# Side-chain swaps in an antibody Fv against a DUF910 family protein

The target was a DUF910 family protein from Lactobacillales: MRTLYDVQQLLRRFGIYVYVGKRLWDIELMQIELKSLNDEGLIPNETYIAAVLVLKQEHRIEEGKEK

The starting binder was an antibody Fv: VH: EVQLVESGGGLVQPGRSLRLSCTASGFTLSSYTMSWVRQAPGKGLEWVAEIYLYRGTIHTEYAESVKGRFTISRDDSKSIVYLQMNSLRTEDTALYYCTRPTLLVTGPTRIYLMAMDVWGKGTTVTVSS VL: DIQMTQSPSSVSASVGDRVTITCRASQSVQYSLNWYQQKPGKAPKLLIYAASTLESGVPSRFSGSGSGTDFTLTISSLQPEDFASYFCQQADNGIYTFGGGTKVEME

Folding the sequences together gives this model.
Amino acid sequence: MRTLYDVQQLLRRFGIYVYVGKRLWDIELMQIELKSLNDEGLIPNETYIAAVLVLKQEHRIEEGKEK
Amino acid sequence: EVQLVESGGGLVQPGRSLRLSCTASGFTLSSYTMSWVRQAPGKGLEWVAEIYLYRGTIHTEYAESVKGRFTISRDDSKSIVYLQMNSLRTEDTALYYCTRPTLLVTGPTRIYLMAMDVWGKGTTVTVSS
Amino acid sequence: DIQMTQSPSSVSASVGDRVTITCRASQSVQYSLNWYQQKPGKAPKLLIYAASTLESGVPSRFSGSGSGTDFTLTISSLQPEDFASYFCQQADNGIYTFGGGTKVEME
């Protein structure tokens, strides 16, 4: 679990597709869906943590582009 | 009732400027992405620009054909979106629509995407010598 | 940029006919495809989003199918109010690209 693409592929395994096209909105929607999967026990907690760390890093990078 | 009403179109010479307005009613403007889409006479649709708020910060996007010449802006207190069009060219001649892209989700397969569910009637811009 | 190719550019049809319109993306957009109807002198109206989901209030004679690069809009039994232009639109990657349109007109 290292890239945004990896998180997207994880979500696609559960029928979750995010095409809003606003990077920060996409990241936040993925976090919401990841939390739901983890809360339902559908993914291991360590997988959830790793995916969220990727998304938080991508969020920080994208916010830096806005400055 | 959700409505979008465009105004400010007209006939202008190449190289001049024009500002379009889109007055929104029936929804909270700051909660939505707003876009401009144009349609040249007898032609298809071309997306031009969009504007949205994210955590209090304004974000804008432009089609390559208008980047650097057009500026989209908003006044949420008046519920108005603007399109400032500078350095107009004959190929900018079109009917300009104000549109509202809305975040939609399907189920049970959860597909999140934007679709333009509200359109104004458009305002005509003619760029001619 | 993703280019959207619609075919045919026009169709002459009669009330009751089955009409099929196709849209092809230059690269995969997966399910990120919408269809709009535009009647003469009117603004476009959303018909279908995410390739196959009907917008509220759209008659069931309209259907959408496809994914990736090839998409189809079908009108199973054409009605008088269906004579219009139809546009596909991709929304992947935050850029909106429309097809060239298909005009459905009375034979």

HC and LC mark the binder's heavy and light chains, each numbered sequentially, and residues without either label belong to the target. All structures and binding outcomes came from computational prediction, and none was measured.

The site comprised a strand (Ile16 to Val18), the following loop (Tyr19 to Lys22) and nearby helical residues, including Trp25, Leu29 and Glu33. CDR-H3 ran alongside the strand, forming backbone hydrogen bonds. CDR-H2 met Lys22 and Trp25, while CDR-L1 lay against Tyr17 and Tyr19. Each candidate was built from and compared with the parent sequence, meaning the best design up to that point.

## The target strand and the heavy-chain loops

The first candidate combined HC Thr33Asn with HC Tyr112Phe and was less likely to bind, by the model. Phenylalanine kept the backbone bonds to Tyr17 and Tyr19 and the packing against Val18, Leu29 and Glu33, but had no hydroxyl to bond with Glu33. HC Asn33 touched Trp25, whereas threonine had touched Lys22, and HC Met114 lost its contact with Trp25. Either swap could have been responsible.

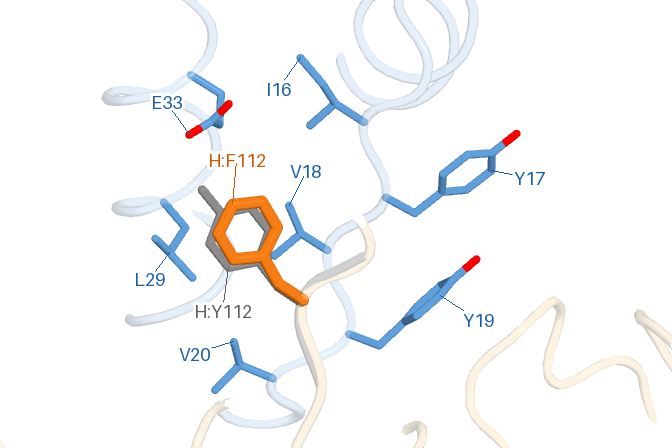
HC Tyr112Phe is shown near Val18, Leu29 and Glu33, with the old side chain gray, the new one orange and target residues blue. Each close-up shows one of several predicted models, with close polar atoms joined by dashes; the text counts only contacts that most of the models share.

HC Tyr112Thr, made alone, left the Fv far less likely to bind in the model. The backbone bonds survived, but the packing against Val18, Leu29 and Glu33 disappeared, along with the hydrogen bond to Glu33. Threonine was probably too short to reach from strand to helix, suggesting that backbone pairing needed side-chain support here.

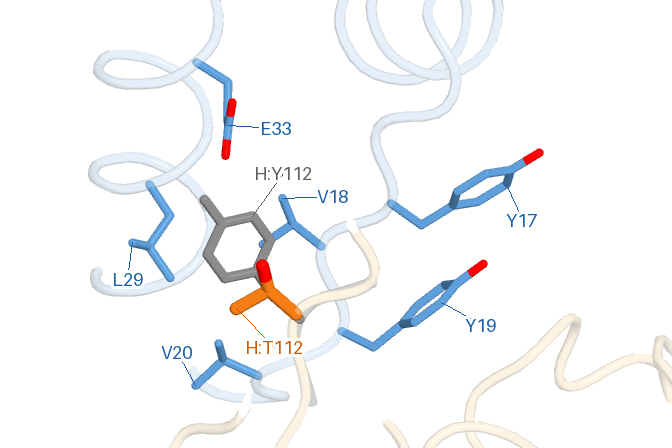
HC Tyr112Thr is shown with Tyr17, Val18, Tyr19, Leu29 and Glu33.

With HC Tyr52Leu and HC Thr109Phe, the model rated binding far less likely. In the parent sequence, HC Tyr52 rested against Lys22 and Trp25, and HC Thr109 against Tyr17. The new complex could not be modelled reliably, so its contacts were unknown. Losing an aromatic ring beside tryptophan and lysine was one plausible cost, and added bulk beside Tyr17 was another.

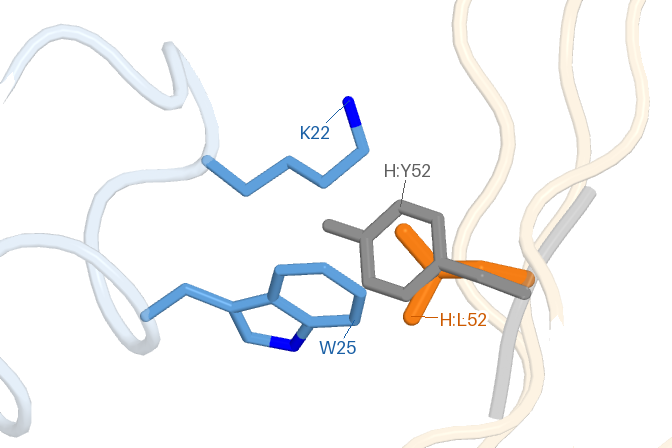
HC Tyr52Leu is shown beside Lys22 and Trp25.

The next candidate carried HC Arg110Asn and LC Tyr31Val and was predicted less likely to bind. Asparagine replaced the salt bridge to Glu33 with a hydrogen bond and kept the backbone bond to Tyr17, but not that to Gly15. LC Val31 contacted Tyr19 instead of Tyr17, and HC Thr109 also lost its packing against Tyr17. Removing a positive charge beside Glu33 may have hurt, although that effect was not isolated.

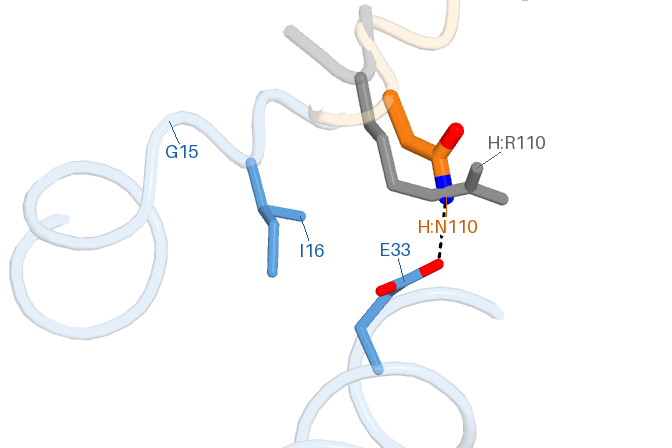
HC Arg110Asn is shown with Gly15, Ile16 and Glu33.

Pairing HC Arg110Ser with HC Tyr112Trp made binding far less likely, by the model. Both positions retained their backbone bonds, and tryptophan still met Val18 and Leu29 and hydrogen-bonded to Glu33. However, the salt bridge was gone, neither side chain packed against Glu33, and HC Thr109 again lost its contact with Tyr17. The result was consistent with Glu33 preferring a close, positively charged partner.

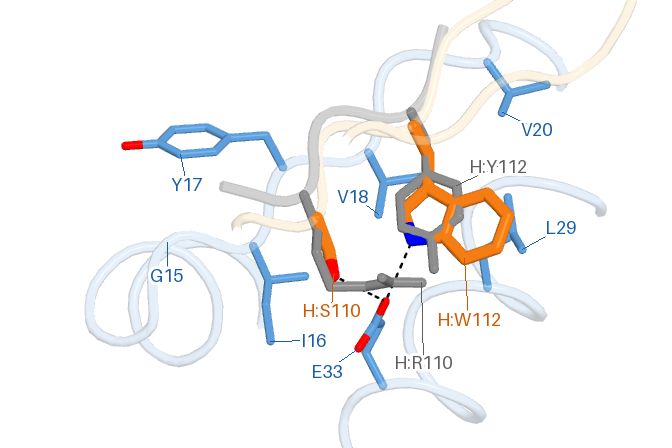
HC Arg110Ser and HC Tyr112Trp are shown with Gly15, Tyr17, Val18, Leu29 and Glu33.

## Around Gly21, Lys22 and Trp25

LC Gly94Tyr, a single swap in CDR-L3, lowered the predicted likelihood of binding. Like glycine, tyrosine only grazed Gly21, so the large ring earned no substantial contact. Elsewhere, HC Arg110 gained packing against Ile16. These contacts did not explain the decline, though the loop may have relied on glycine's backbone flexibility.

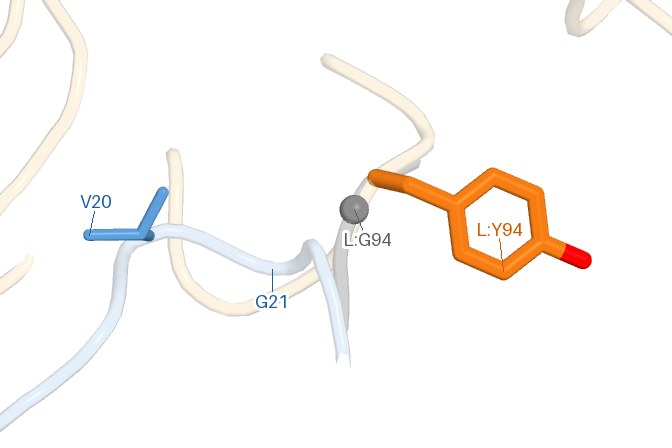
LC Gly94Tyr is shown beside Val20 and Gly21.

HC Thr33Gln and HC Leu53Trp together gave a candidate that the model judged less likely to bind. Threonine had packed against Lys22, whereas glutamine only brushed Lys22 and Trp25. HC Trp53 remained as marginal to Trp25 as leucine had been. LC Gly94 gained a backbone bond to Gly21, but HC Met114 lost its contact with Trp25. Neither larger side chain produced closer packing.

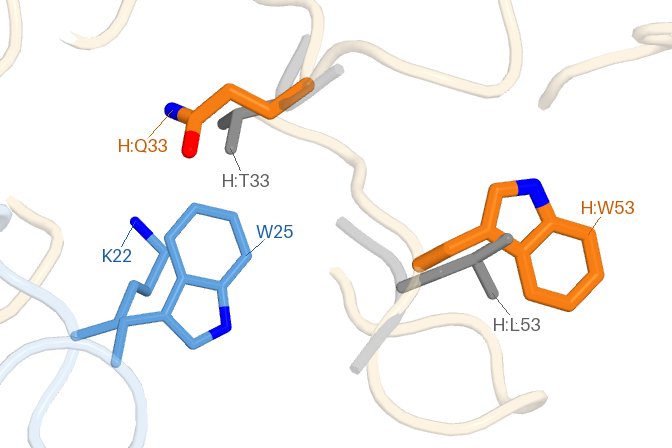
HC Thr33Gln and HC Leu53Trp are shown with Lys22 and Trp25.

After HC Tyr52Val and HC Met114Tyr, binding was predicted to be far less likely. The original side chains had both contacted Trp25, with HC Tyr52 also meeting Lys22 and HC Met114 meeting Val20. No dependable arrangement of the complex emerged. This echoed the earlier replacement of HC Tyr52 by an aliphatic residue, although a rigid ring in place of flexible methionine could also have interfered.

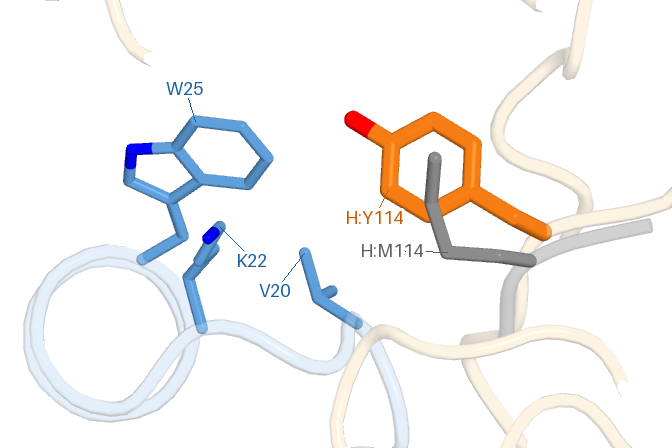
HC Met114Tyr is shown with Val20, Lys22 and Trp25.

## CDR-L1 and the surface around Tyr19

LC Tyr31Leu, made alone, left the Fv more likely to bind in the model. Tyrosine had lain against Tyr17, while leucine settled against Tyr19. The neighbouring LC Gln30 moved its hydrogen bond from Tyr19 to Arg12. A compact hydrophobic side chain may have fitted the Tyr19 ring well. Valine had made the same switch earlier, when any benefit might have been masked by HC Arg110Asn. This candidate became the parent sequence.

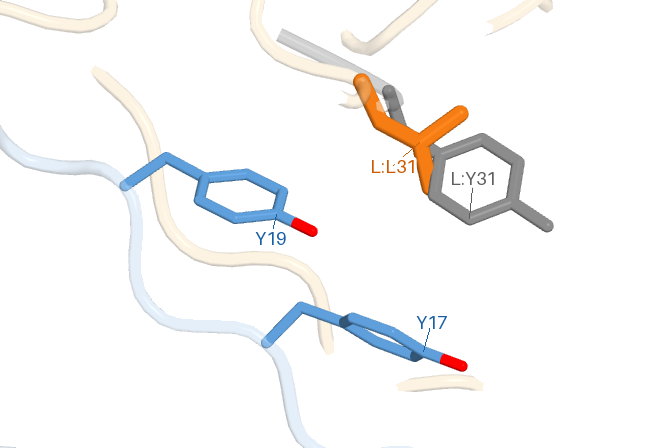
LC Tyr31Leu is shown with Tyr17 and Tyr19.

With HC Leu103Ile and LC Gln30Glu, the model rated binding more likely. Glutamate turned the hydrogen bond to Arg12 into a salt bridge and added a hydrogen bond to Tyr19 while still packing against it. HC Ile103 met Val20 and Trp25 rather than the target's Leu29, and HC Met114 gave up its Trp25 contact. Charge pairing, hydrophobic repacking or both could have helped, and both swaps were carried forward.

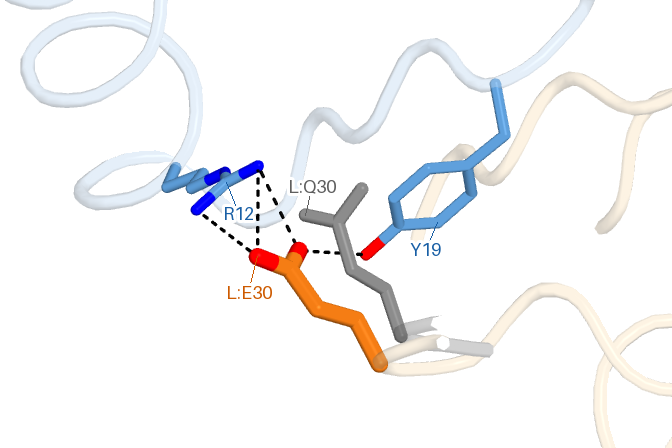
LC Gln30Glu is shown with Arg12 and Tyr19.

Combining HC Glu50Asp with LC Glu30Trp made binding far less likely, by the model. The shorter aspartate preserved the salt bridge to Lys22. Tryptophan lay against Arg12 and Tyr19 but lost the salt bridge and hydrogen bond to them, and LC Leu31 no longer packed against Tyr19. The contacts pointed toward disruption of CDR-L1, without ruling out a cost from the shorter acid.

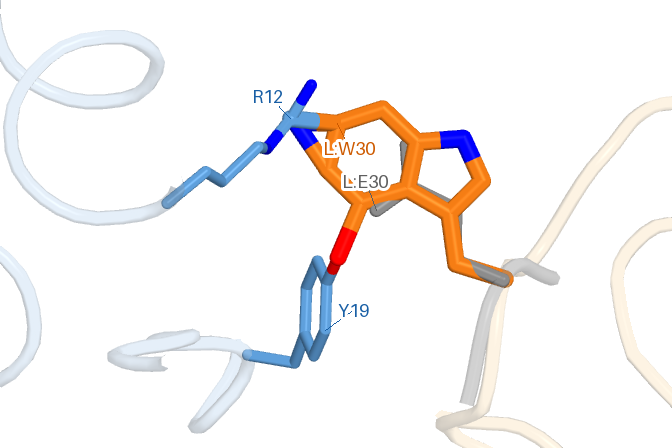
LC Glu30Trp is shown beside Arg12 and Tyr19.

## The strand edge and charged contacts

The candidate bearing HC Thr109Glu and LC Tyr96Gln was predicted less likely to bind. In this parent sequence, HC Thr109 packed against Gly15 and Tyr17, whereas glutamate only skimmed Gly15. The light-chain swap removed a faint contact with Lys22. A hydrogen bond gained between HC His59 and Glu66 apparently did not compensate.

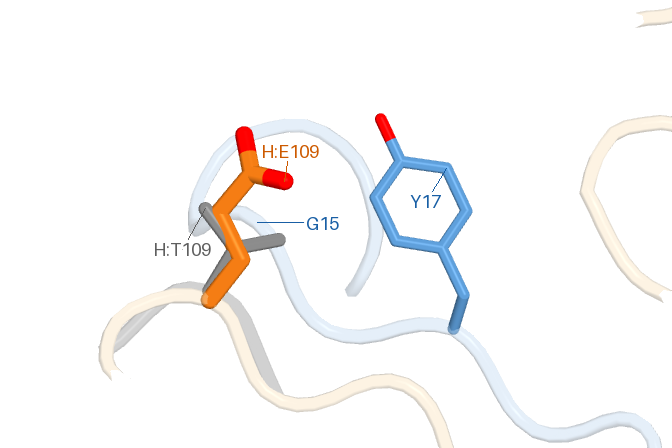
HC Thr109Glu is shown with Gly15 and Tyr17.

HC Arg55Asn with HC Tyr112Met reduced the modelled likelihood of binding. Arginine had formed a salt bridge with Glu63, while asparagine made no consistent contact. Methionine kept the backbone bonds and the packing against Val18 and Glu33, but lost the Leu29 contact and the hydrogen bond to Glu33. Each swap thus removed a polar interaction with a target glutamate, and either may have mattered.

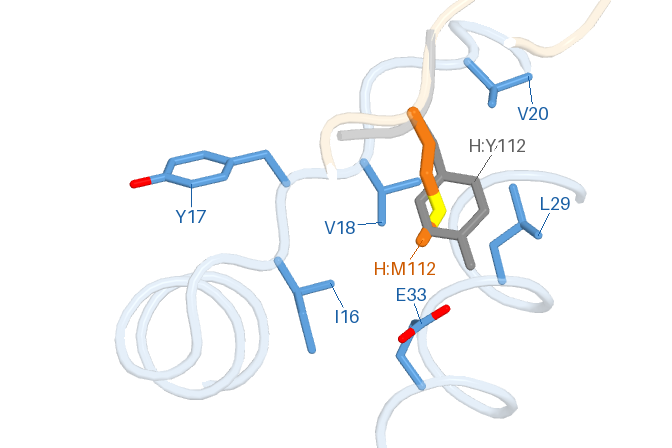
HC Tyr112Met is shown with Tyr17, Val18, Leu29 and Glu33.

On its own, HC Glu50Tyr made the Fv less likely to bind, by the model. Tyrosine packed against Lys22 but could not reproduce the salt bridge, while HC Met114 regained contact with Trp25. This isolated swap suggested that Lys22 was better served by a negative charge at this position than by an aromatic surface.

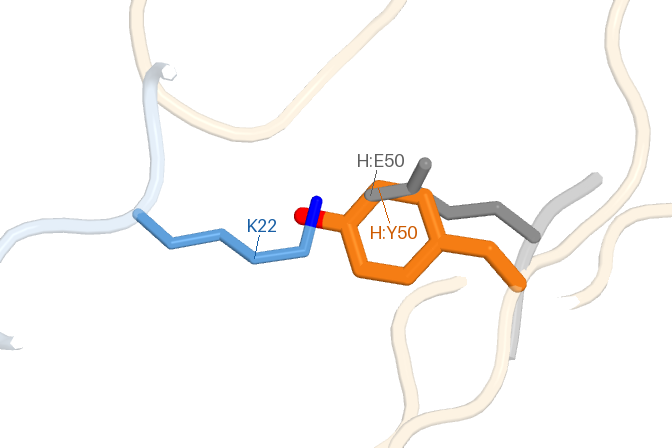
HC Glu50Tyr is shown beside Lys22.

## Where CDR-H3 and CDR-L1 meet the target

The candidate bearing HC Leu29Phe and HC Leu113Val was predicted more likely to bind. HC position 29, in CDR-H1, had no consistent target contact before or after. HC Leu113 had packed against Tyr19, whereas valine only brushed Tyr19 and Val20. LC Ser32 exchanged its packing against Tyr19 for a hydrogen bond to that residue's backbone, LC Glu30 lost its hydrogen bond to Tyr19, and HC Met114 shifted from Val20 to Trp25. The direct contacts did not explain the gain, which may have come from resettling of the loops. Both swaps entered the parent sequence.

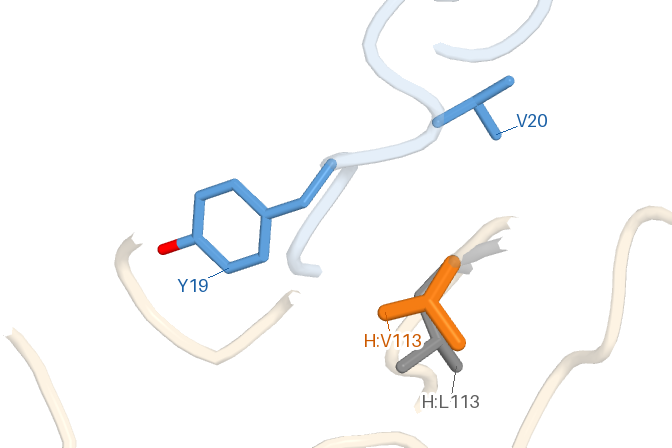
HC Leu113Val is shown with Tyr19 and Val20.

With HC Tyr112Trp and LC Leu31Met, binding became less likely in the model. Tryptophan kept the same partners as tyrosine, including the hydrogen bond to Glu33, and methionine reached Tyr17 as well as Tyr19. LC Glu30 and LC Ser32 also recovered contacts with Tyr19, as did HC Met114 with Val20. These contacts gave no reason for the decline, although a bulkier ring or a more flexible side chain might have fitted less well.

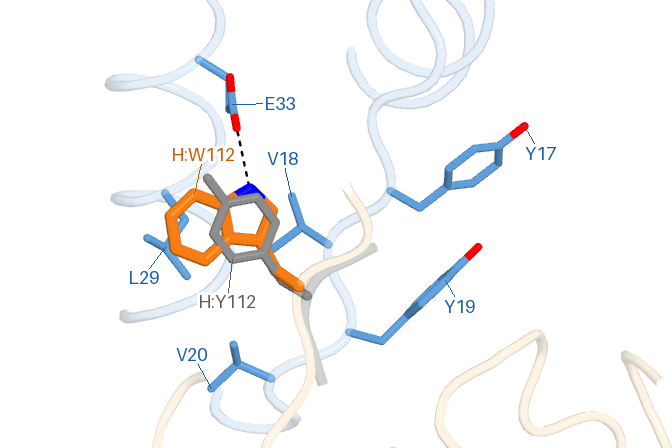
HC Tyr112Trp is shown with Tyr17, Val18, Tyr19, Leu29 and Glu33.

## The whole interface

The best design carried HC Leu29Phe, HC Leu103Ile, HC Leu113Val, LC Gln30Glu and LC Tyr31Leu. By the model, it was far more likely to bind than the starting Fv, and its interface was predicted with confidence.

Its sequence was: VH: EVQLVESGGGLVQPGRSLRLSCTASGFTFSSYTMSWVRQAPGKGLEWVAEIYLYRGTIHTEYAESVKGRFTISRDDSKSIVYLQMNSLRTEDTALYYCTRPTILVTGPTRIYVMAMDVWGKGTTVTVSS VL: DIQMTQSPSSVSASVGDRVTITCRASQSVELSLNWYQQKPGKAPKLLIYAASTLESGVPSRFSGSGSGTDFTLTISSLQPEDFASYFCQQADNGIYTFGGGTKVEME

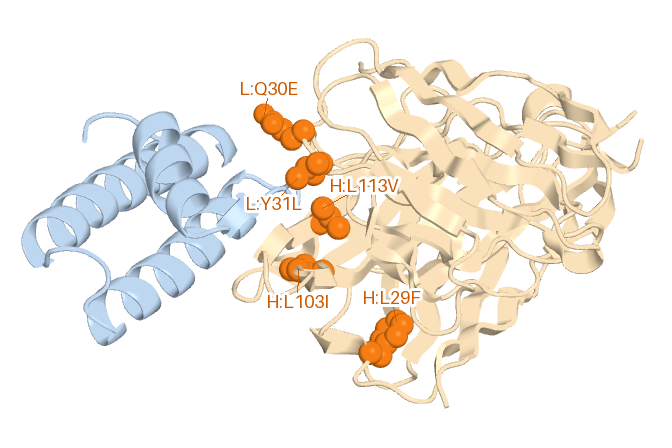
The whole final complex is shown with the target pale blue, the binder pale orange and side chains that differ from the start as orange spheres.

The predictions favored a CDR-H3 that paired with the target backbone at Gly15, Tyr17 and Tyr19 while reaching the helix with its side chains. Tyrosine at HC 112 supplied a ring for Val18 and Leu29 and a hydroxyl for Glu33, which also formed a salt bridge with HC Arg110. Every candidate that replaced either residue fared worse, although only HC Tyr112Thr was tested alone.

Around Lys22 and Trp25, the predictions favored glutamate at HC 50 and, on evidence from paired swaps, an aromatic tyrosine at HC 52 and aliphatic side chains at HC 103 and HC 114. HC Tyr54 and HC Ile111 also contributed packing but were never varied. Beside Tyr19, the preferred residues were leucine at LC 31 and, less certainly, glutamate at LC 30, whose salt bridge to Arg12 was not among the final contacts.

The predictions argued against shrinking the interface tyrosines of the heavy chain, removing the charged partners of Lys22 and Glu33, or placing large rings at LC 30 and LC 94. Additional contacts alone did not reliably make predicted binding more likely.